Target: DUF4404 family protein from Chloroflexota: MAPEPLKKLQQEIEKTQASNDEQAASMADLRDHIQRAIDEPENAPGLLEALRDSFAQFQADHPQLAAAIQSAVDFLAESGV
Starting antibody, heavy and light variable domains: VH: EVQLQESGAELMKPGASVKISCKATGYTSTNFWIEWIKQRPGHSLEWIGEINLNRGKAYYNEKVKGKVTFTADASSNTAYMQLSSLTSEDSAVYYCARDEDFDSYWGQGTTLTVSS VL: DIELTQSPATLSVTPGDSVSLSCRASQSVYNELHWYQQKSHESPRLLIKYISTLVSGIPSRFSGSGSGTDFTLSINSVETEDFGVYFCQQDLYEPDTFGGGTKLDIK

Folding the sequences together gives this model.
Amino acid sequence: MAPEPLKKLQQEIEKTQASNDEQAASMADLRDHIQRAIDEPENAPGLLEALRDSFAQFQADHPQLAAAIQSAVDFLAESGV
Amino acid sequence: EVQLQESGAELMKPGASVKISCKATGYTSTNFWIEWIKQRPGHSLEWIGEINLNRGKAYYNEKVKGKVTFTADASSNTAYMQLSSLTSEDSAVYYCARDEDFDSYWGQGTTLTVSS
Amino acid sequence: DIELTQSPATLSVTPGDSVSLSCRASQSVYNELHWYQQKSHESPRLLIKYISTLVSGIPSRFSGSGSGTDFTLSINSVETEDFGVYFCQQDLYEPDTFGGGTKLDIK
């Protein structure tokens, strides 16, 4: 069962229309990282790194996705990642 | 600017089914999600679920499983919510809404009255 | 489901008063806390997204603050058009949930 902040992030990625090819690639990469972390908790550090790397890219034109990314980062940090 | 227009008020008997519509205009996204919210008189707002207008994919509040069905018609930019086996607990105003990055847009509400 | 507890249930004020409305979540909703206003016989209107981000067109007398589980909507110098019901909403946890509302009435 996926933690709710990760589930919300998956949904926000699904709901977001990428503004360009770079964003689309980043969103696909995040989907993959999220699923790997849900499947195997040892992948959580990789997800945290990917979330931090992608945050600024979405902040200006996709604040809903950026907020979900930040919530996921906060969740992972609270979990000891 | 996104605008959402809902169908008119409904007066129904217990046990019946009803279908409420929400027509969207003023958007350009090919990935357009509509939420449905219930508000009973004197109560707060209750999230029912959401549907993608373009693909018809839907998420439901678990509490409404079996009661509510969402459909979408992409050619007319219209989302539908069907409520089945109506009871007095279904009497409420039903809103469709669109949450966007910088604002949210709400239909005018459809009042449903279920009366014996 | 995440419970959002709003207090007070009713707040009676005179125009010009400053007020604070409380919303408490049953567990952390991180940044996913939003505020709505609903006037009689109208649809809800979004005031604030993500705790403190004022929506375009909303008067600057409205502000939001808080973190984690405790959130506040503040109205500096209430105007007559501000009377109505205020709801907080979280959309981190499915299902999305709303608080019970605070009714802002004229004294």
Every structure and every binding outcome described here is computed, with binding effects predicted by scoring model-generated interfaces rather than measured in a laboratory.

Counting residues straight along each chain, heavy Ser29 sits in the first heavy-chain loop, CDR-H1, where it comes near the target's Gln17 without making a firm contact. Is binding to the target worse or better with heavy Ser29Val?

Neither; predicted binding is about the same, so the starting antibody remains the parent. Val29 has no steady contact with the target. Swapping a small polar side chain for a small greasy one probably matters little where neither has much to hold. A few contacts made by heavy Trp33, Asp99 and Asp101 also drop out of the model, with no visible effect on the outcome.

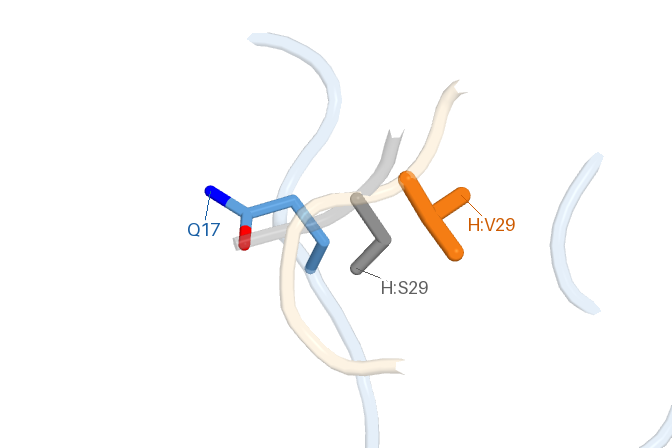
Close-up of heavy Ser29Val, with the old side chain in gray, the new one in orange and the target's Gln17 in blue. In every panel, a dashed line is a polar contact in that particular model; some don't hold up in repeat predictions, and the text doesn't count them.

Light Asn31 lies in CDR-L1, close to the target's Ala67, Gln70, Ser71 and Asp74 but only loosely engaged with them. How does the light Asn31Tyr substitution alter the interaction between the antibody and the target?

The interaction is predicted to be enhanced, and this mutant becomes the new parent. Tyr31 now rests against target Gln70, Ser71 and Asp74, and hydrogen-bonds to Asp74. The likely reason is size combined with polarity: the larger aromatic side chain covers more of the helix and still carries a hydroxyl. Elsewhere, light Tyr50 gains a hydrogen bond to the backbone of target Gln64, and heavy Phe102 meets target Asp61.

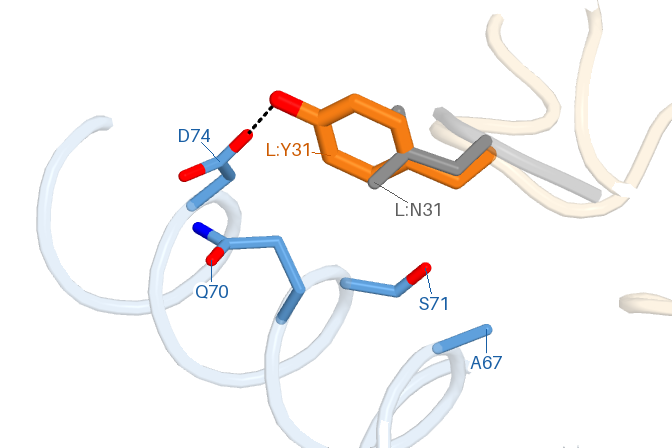
Close-up of light Asn31Tyr with the target's Ala67, Gln70, Ser71 and Asp74.

Light Tyr93, in CDR-L3, leans on the target's Glu4, and the target's Lys7 is nearby. Does light Tyr93Asp weaken the interaction between the antibody and the target?

No, the interaction is predicted to tighten, and the mutant is carried forward as the parent. Asp93 forms a salt bridge with target Lys7 while staying in contact with Glu4, whose like charge should count against it. The gain from pairing with the lysine plausibly outweighs that repulsion. The model also shows light Gln27 hydrogen-bonding to Glu4, while light Leu92 loses its contact with target Lys8.

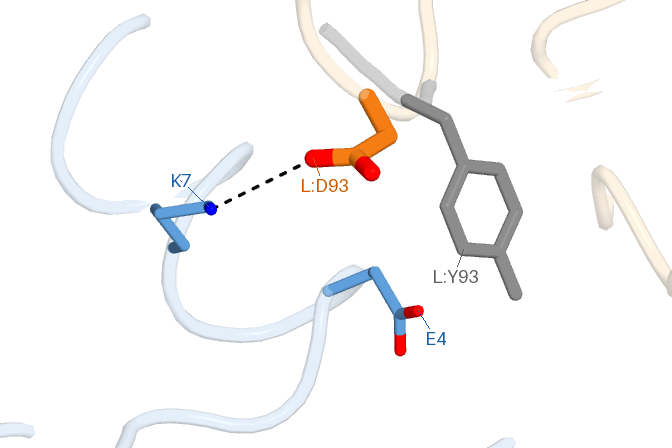
Close-up of light Tyr93Asp with the target's Glu4 and Lys7.

Heavy Glu50, in CDR-H2, forms a salt bridge with the target's Lys15. Aspartate keeps the negative charge on a side chain one carbon shorter. Is the interaction with the target likely to be reinforced by heavy Glu50Asp?

No, it is likely undermined: predicted binding is worse, and the parent stays as it was. The salt bridge to Lys15 is still present in the model, so the listed contacts don't explain the loss. One possibility is that the shorter side chain holds the lysine less favorably.

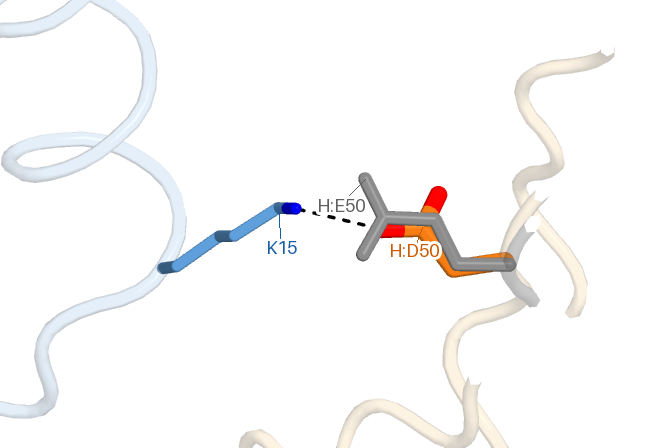
Close-up of heavy Glu50Asp with the target's Lys15.

Light Tyr30, in CDR-L1, lies against a broad patch of the target made of Pro5, Ser71, Asp74, Phe75 and Glu78, and also hydrogen-bonds to Glu78. Weaker or stronger: the antibody with light Tyr30Gln?

Weaker, and by a large margin in the prediction; the parent is kept. The mutant's interface isn't modelled reliably enough to read new contacts from it. Glutamine is polar, but it has no aromatic ring to lay against Pro5 and Phe75, and that missing surface is a reasonable explanation.

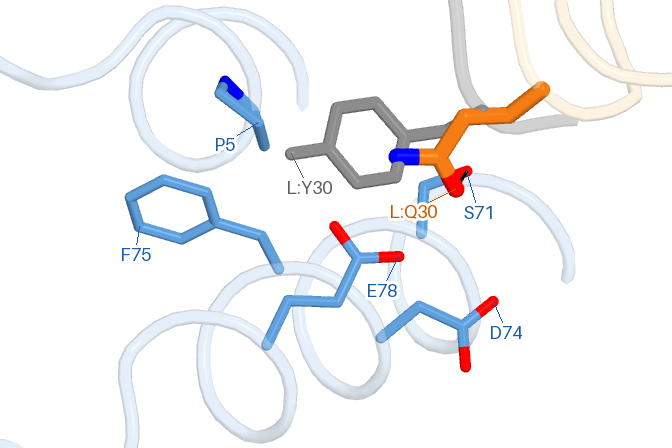
Close-up of light Tyr30Gln with the target's Pro5, Ser71, Asp74, Phe75 and Glu78.

Light Glu32, at the far end of the same loop, sits against the target's Lys8, its negative charge beside the lysine's positive one. What is the binding outcome of light Glu32Tyr?

A large reduction, according to the prediction, so the parent is unchanged. Tyr32 still touches Lys8, adds contact with target Ala68 and hydrogen-bonds to that residue's backbone. Those additions evidently don't compensate. The change removes a negative charge next to a lysine, and the neighboring light Tyr31 loses its contact with target Asp74 and its backbone hydrogen bond to Ser71. Either could contribute.

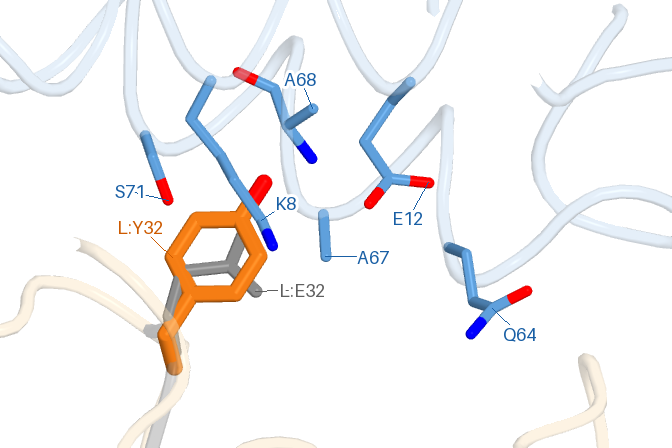
Close-up of light Glu32Tyr with the target's Lys8, Glu12, Gln64, Ala67, Ala68 and Ser71.

Light Leu92, in CDR-L3, nestles against the target's Glu4 and Pro5. Is binding to the target worse or better with light Leu92Tyr?

Far worse, in the prediction, and the parent holds. The mutant's interface can't be modelled with confidence, so there are no dependable new contacts to describe. Tyrosine is considerably bulkier than leucine and brings a hydroxyl, so it may simply not fit the space that leucine fills beside Pro5.

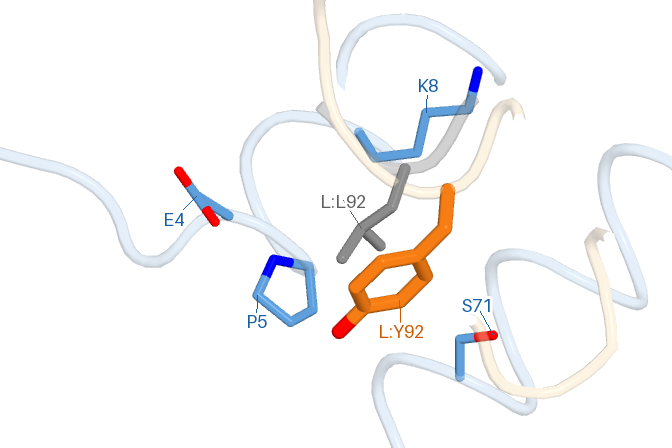
Close-up of light Leu92Tyr with the target's Glu4, Pro5, Lys8 and Ser71.

The next mutant has two changes in the light chain. Tyr30, with its broad contact and its hydrogen bond to target Glu78, becomes glutamate; Leu92, resting on target Glu4 and Pro5, becomes isoleucine. How do light Tyr30Glu and Leu92Ile together alter the interaction between the antibody and the target?

The interaction is predicted to be greatly diminished, and the parent stays. Again the modelled interface is too uncertain to show new contacts. Glutamate at position 30 would lose the ring and bring a negative charge toward target Asp74 and Glu78, which is a likely source of trouble. Because the changes come as a pair, the share due to isoleucine is unknown.

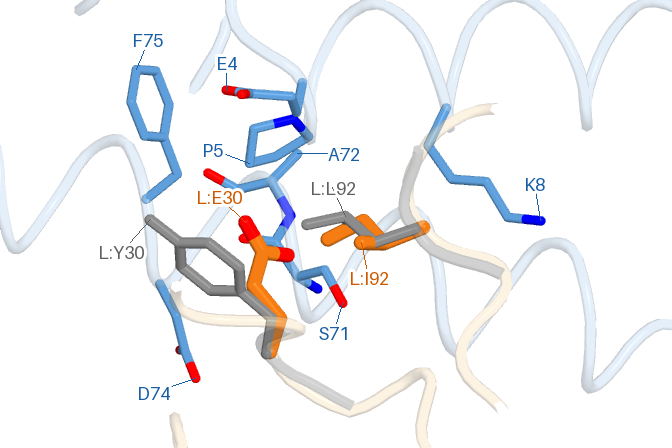
Close-up of light Tyr30Glu and Leu92Ile, the mutant laid onto the earlier design's pose, with the target's Glu4, Pro5, Lys8, Ser71, Ala72, Asp74 and Phe75.

Heavy Asp101, in CDR-H3, touches the target's His62 and Pro63. Its side chain hydrogen-bonds to the backbone of target Gln64, and its own backbone makes a second hydrogen bond to Gln64. Does heavy Asp101Gln weaken the interaction between the antibody and the target?

Yes, it is predicted to weaken the interaction, and the parent remains in place. Gln101 keeps its contact with Pro63 but hydrogen-bonds to the backbone of target Ala60 instead, giving up both links to Gln64. The longer, uncharged side chain seems a poorer match for this spot. Hydrogen bonds from heavy Ser29, Asn31 and Glu100 disappear too.

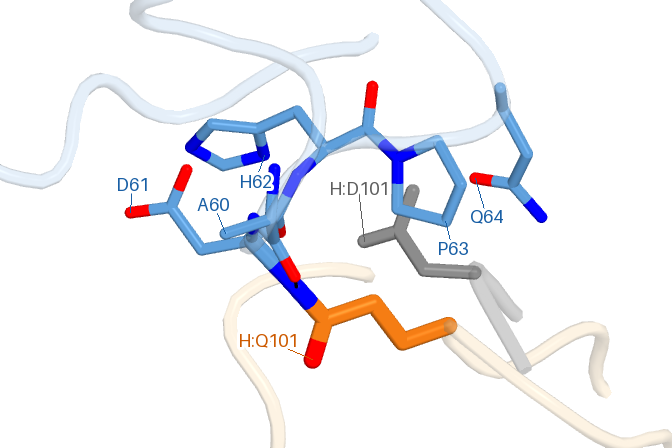
Close-up of heavy Asp101Gln with the target's Ala60, Asp61, His62, Pro63 and Gln64.

Light Tyr30 comes up again, this time with a greasy replacement. In the parent it still covers target Pro5, Ser71, Asp74, Phe75 and Glu78 and hydrogen-bonds to Glu78. Is the interaction with the target likely to be reinforced by light Tyr30Leu?

No, it is likely undermined, with a large predicted loss; the parent carries on. No reliable contacts can be read for Leu30. Leucine is hydrophobic, yet it has neither tyrosine's flat ring nor its hydroxyl, which suggests that greasiness alone doesn't satisfy this mixed patch.

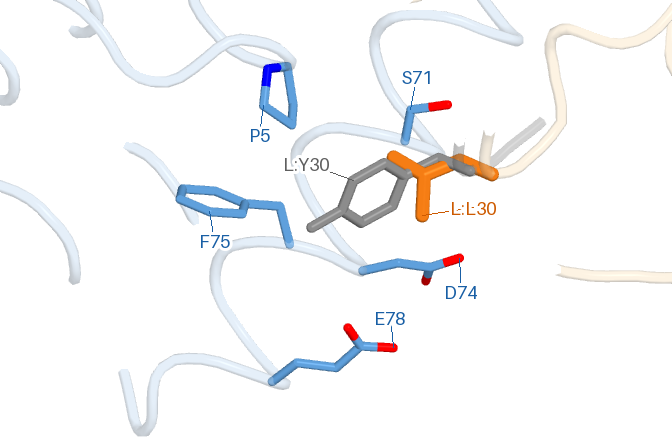
Close-up of light Tyr30Leu with the target's Pro5, Ser71, Asp74, Phe75 and Glu78.

Light Tyr50, in CDR-L2, lies over the target's Pro63, Gln64 and Ala67, and its side chain hydrogen-bonds to the backbone of Gln64. Phenylalanine keeps the ring and drops the hydroxyl. Weaker or stronger: the antibody with light Tyr50Phe?

Stronger, the prediction says, and this mutant becomes the parent. Phe50 covers the same three target residues without the hydrogen bond. A plausible reading is that a plain aromatic ring suits the apolar surface of Pro63 and Ala67, and that the hydroxyl costs more to bury than its hydrogen bond returns.

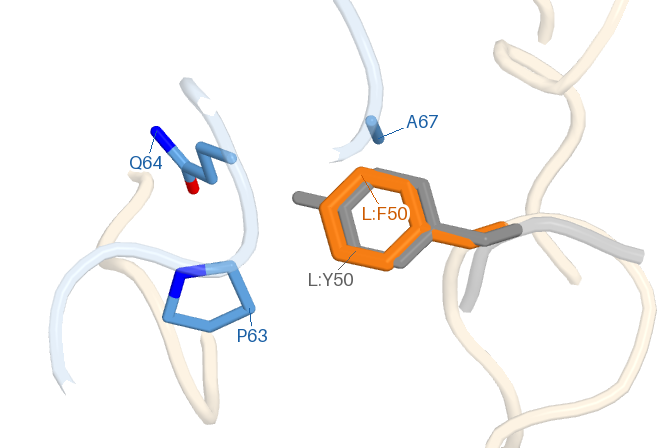
Close-up of light Tyr50Phe with the target's Pro63, Gln64 and Ala67.

Light Lys49 is a framework residue just before CDR-L2, and it hydrogen-bonds to the target's Gln64. What is the binding outcome of light Lys49Ser?

No meaningful shift is predicted, and the parent is retained. Ser49, much shorter, has no steady contact with the target. Heavy Asp101 also loses its contact with target His62 and its hydrogen bonds to Gln64, while heavy Trp33 picks up target Glu14. The contacts don't explain why losses of this kind leave the outcome level.

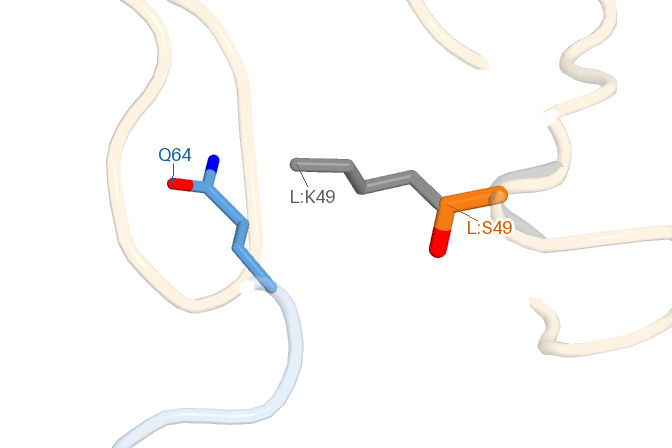
Close-up of light Lys49Ser with the target's Gln64.

Light Tyr31, which arrived in place of asparagine, touches target Gln70, Ser71 and Asp74. Its side chain hydrogen-bonds to Asp74, and its backbone hydrogen-bonds to Ser71. Is binding to the target worse or better with light Tyr31Arg?

Worse, by prediction, so the parent keeps its tyrosine. Arg31 retains contact with Gln70 and the backbone hydrogen bond to Ser71, but the model shows no contact with Asp74, despite the opposite charges. Losing the aromatic surface, without a salt bridge in return, is the likely cause.

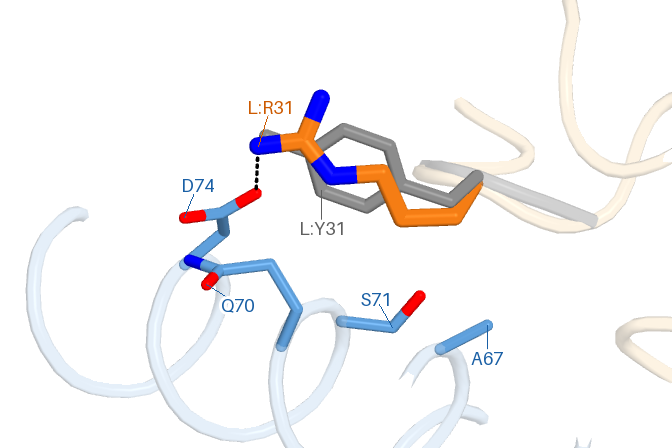
Close-up of light Tyr31Arg with the target's Ala67, Gln70, Ser71 and Asp74.

Now one change in each chain. Heavy Glu100, in CDR-H3, only grazes the target's Gln64 and becomes isoleucine; light Tyr30, with its extensive contacts and its hydrogen bond to target Glu78, becomes glycine. How do heavy Glu100Ile and light Tyr30Gly together alter the interaction between the antibody and the target?

It is predicted to be severely diminished, and the parent is untouched. Neither new residue has a trustworthy modelled position. Glycine has no side chain to replace the ring and hydroxyl of Tyr30, so a large loss there would be unsurprising, though this pair can't show what isoleucine does by itself.

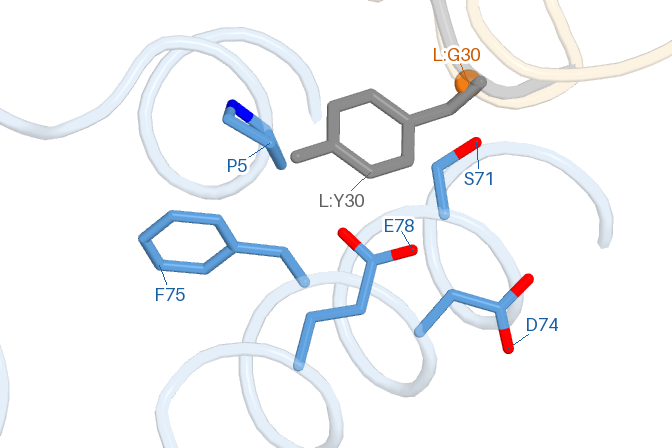
Close-up of light Tyr30Gly with the target's Pro5, Ser71, Asp74, Phe75 and Glu78.

Two heavy-chain changes come next, both to phenylalanine. Trp33, in CDR-H1, lies against the target's Lys15, and Glu100 is only marginally in contact with target Gln64. Do heavy Trp33Phe and Glu100Phe together weaken the interaction between the antibody and the target?

Yes, the pair is predicted to weaken it, and the parent stays. Phe33 still meets Lys15, and Phe100 settles on Gln64 with a backbone hydrogen bond. Heavy Asn31 and light Lys49 each lose a hydrogen bond. Phenylalanine offers less surface than tryptophan, which may matter, but the pair leaves open which change is responsible.

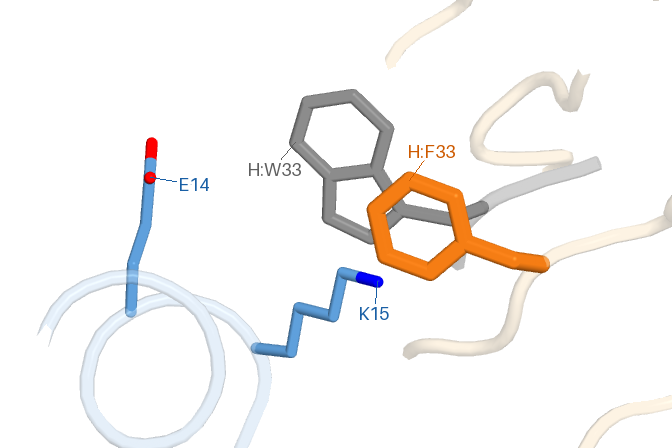
Close-up of heavy Trp33Phe with the target's Glu14 and Lys15.

Another pair reverses charge in both chains. Heavy Glu100 has its slight contact with target Gln64, and light Glu94, in CDR-L3, has a similarly slight one with target Gln11; both become arginine. Is the interaction with the target likely to be reinforced by heavy Glu100Arg and light Glu94Arg?

Yes, likely reinforced: predicted binding is better, and this mutant becomes the parent. Arg100 forms a salt bridge with target Glu12 and lies along Lys15 and Gln64, while Arg94 rests on Gln11. Both arginines come near Lys15, a like charge. The new salt bridge probably helps, but the two changes aren't separated. Heavy Asp101 gives up some of its contacts in the process.

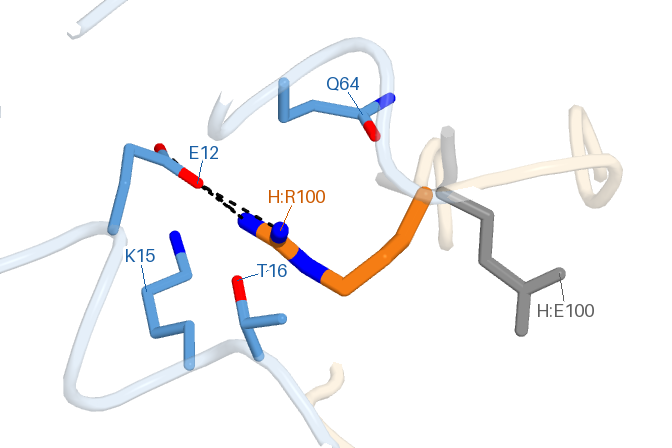
Close-up of heavy Glu100Arg with the target's Glu12, Lys15, Thr16 and Gln64.

Heavy Arg55, in CDR-H2, approaches the target's Glu14 without a firm contact. Weaker or stronger: the antibody with heavy Arg55Thr?

Neither; the prediction is about level, and the parent stands. Thr55 is shorter and has no steady contact with the target. Since the arginine forms no salt bridge with Glu14 in the model, little seems to be lost with it.

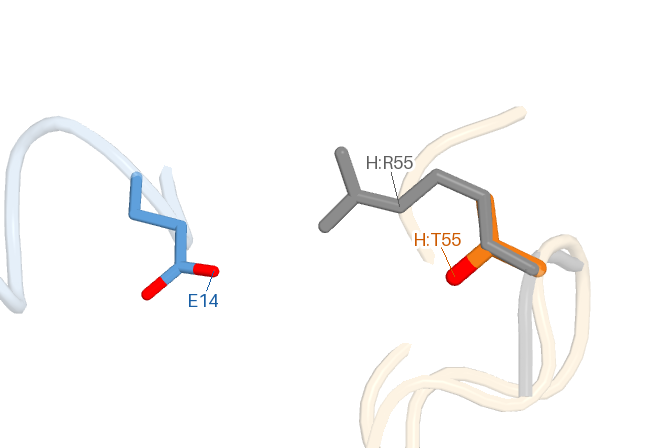
Close-up of heavy Arg55Thr with the target's Glu14.

Which design comes out best overall? It is the parent carrying light Asn31Tyr, Tyr93Asp, Tyr50Phe and Glu94Arg together with heavy Glu100Arg, and it is predicted to bind far better than the starting antibody.

Best design, heavy and light variable domains: VH: EVQLQESGAELMKPGASVKISCKATGYTSTNFWIEWIKQRPGHSLEWIGEINLNRGKAYYNEKVKGKVTFTADASSNTAYMQLSSLTSEDSAVYYCARDRDFDSYWGQGTTLTVSS VL: DIELTQSPATLSVTPGDSVSLSCRASQSVYYELHWYQQKSHESPRLLIKFISTLVSGIPSRFSGSGSGTDFTLSINSVETEDFGVYFCQQDLDRPDTFGGGTKLDIK

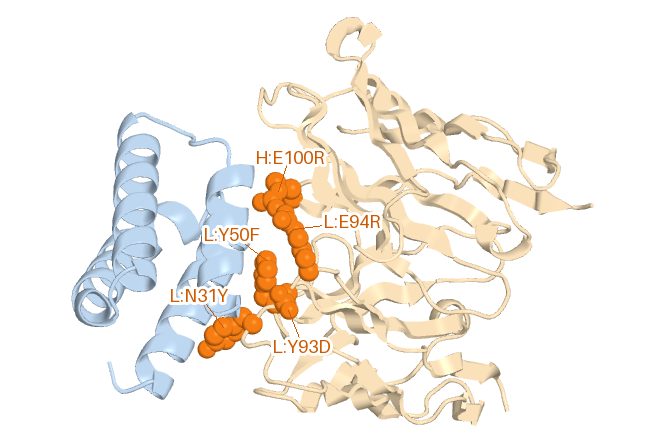
The whole final complex, with the target in pale blue, the binder in pale orange and the side chains that differ from the start as orange spheres.

So what does this target want from a binder? The predictions favor aromatic side chains in the light chain where it meets the target's helices. Position 30 most clearly wants tyrosine: glutamine and leucine each bring a large loss alone, and glutamate and glycine do so in pairs. Position 31 favors tyrosine over asparagine or arginine, and position 50 favors phenylalanine over tyrosine.

Charge needs matching residue by residue, because lysines and glutamates alternate closely on this surface. The predictions favor acids facing the lysines: light Asp93 at Lys7, light Glu32 at Lys8, and heavy Glu50 at Lys15, where even aspartate does worse. Arginine at heavy 100, facing Glu12, looks favorable, though it was tried only alongside light Glu94Arg.

Light Leu92 is best left alone, since tyrosine there is predicted to be very costly, and isoleucine was seen only beside a harmful partner. Heavy Asp101 is preferred to glutamine near Pro63 and Gln64. Keeping heavy Trp33 is the cautious choice, as its replacement was tested only in a pair. Heavy Ser29, heavy Arg55 and light Lys49 tolerate the changes tried, so they offer freedom rather than an evident route to tighter predicted binding.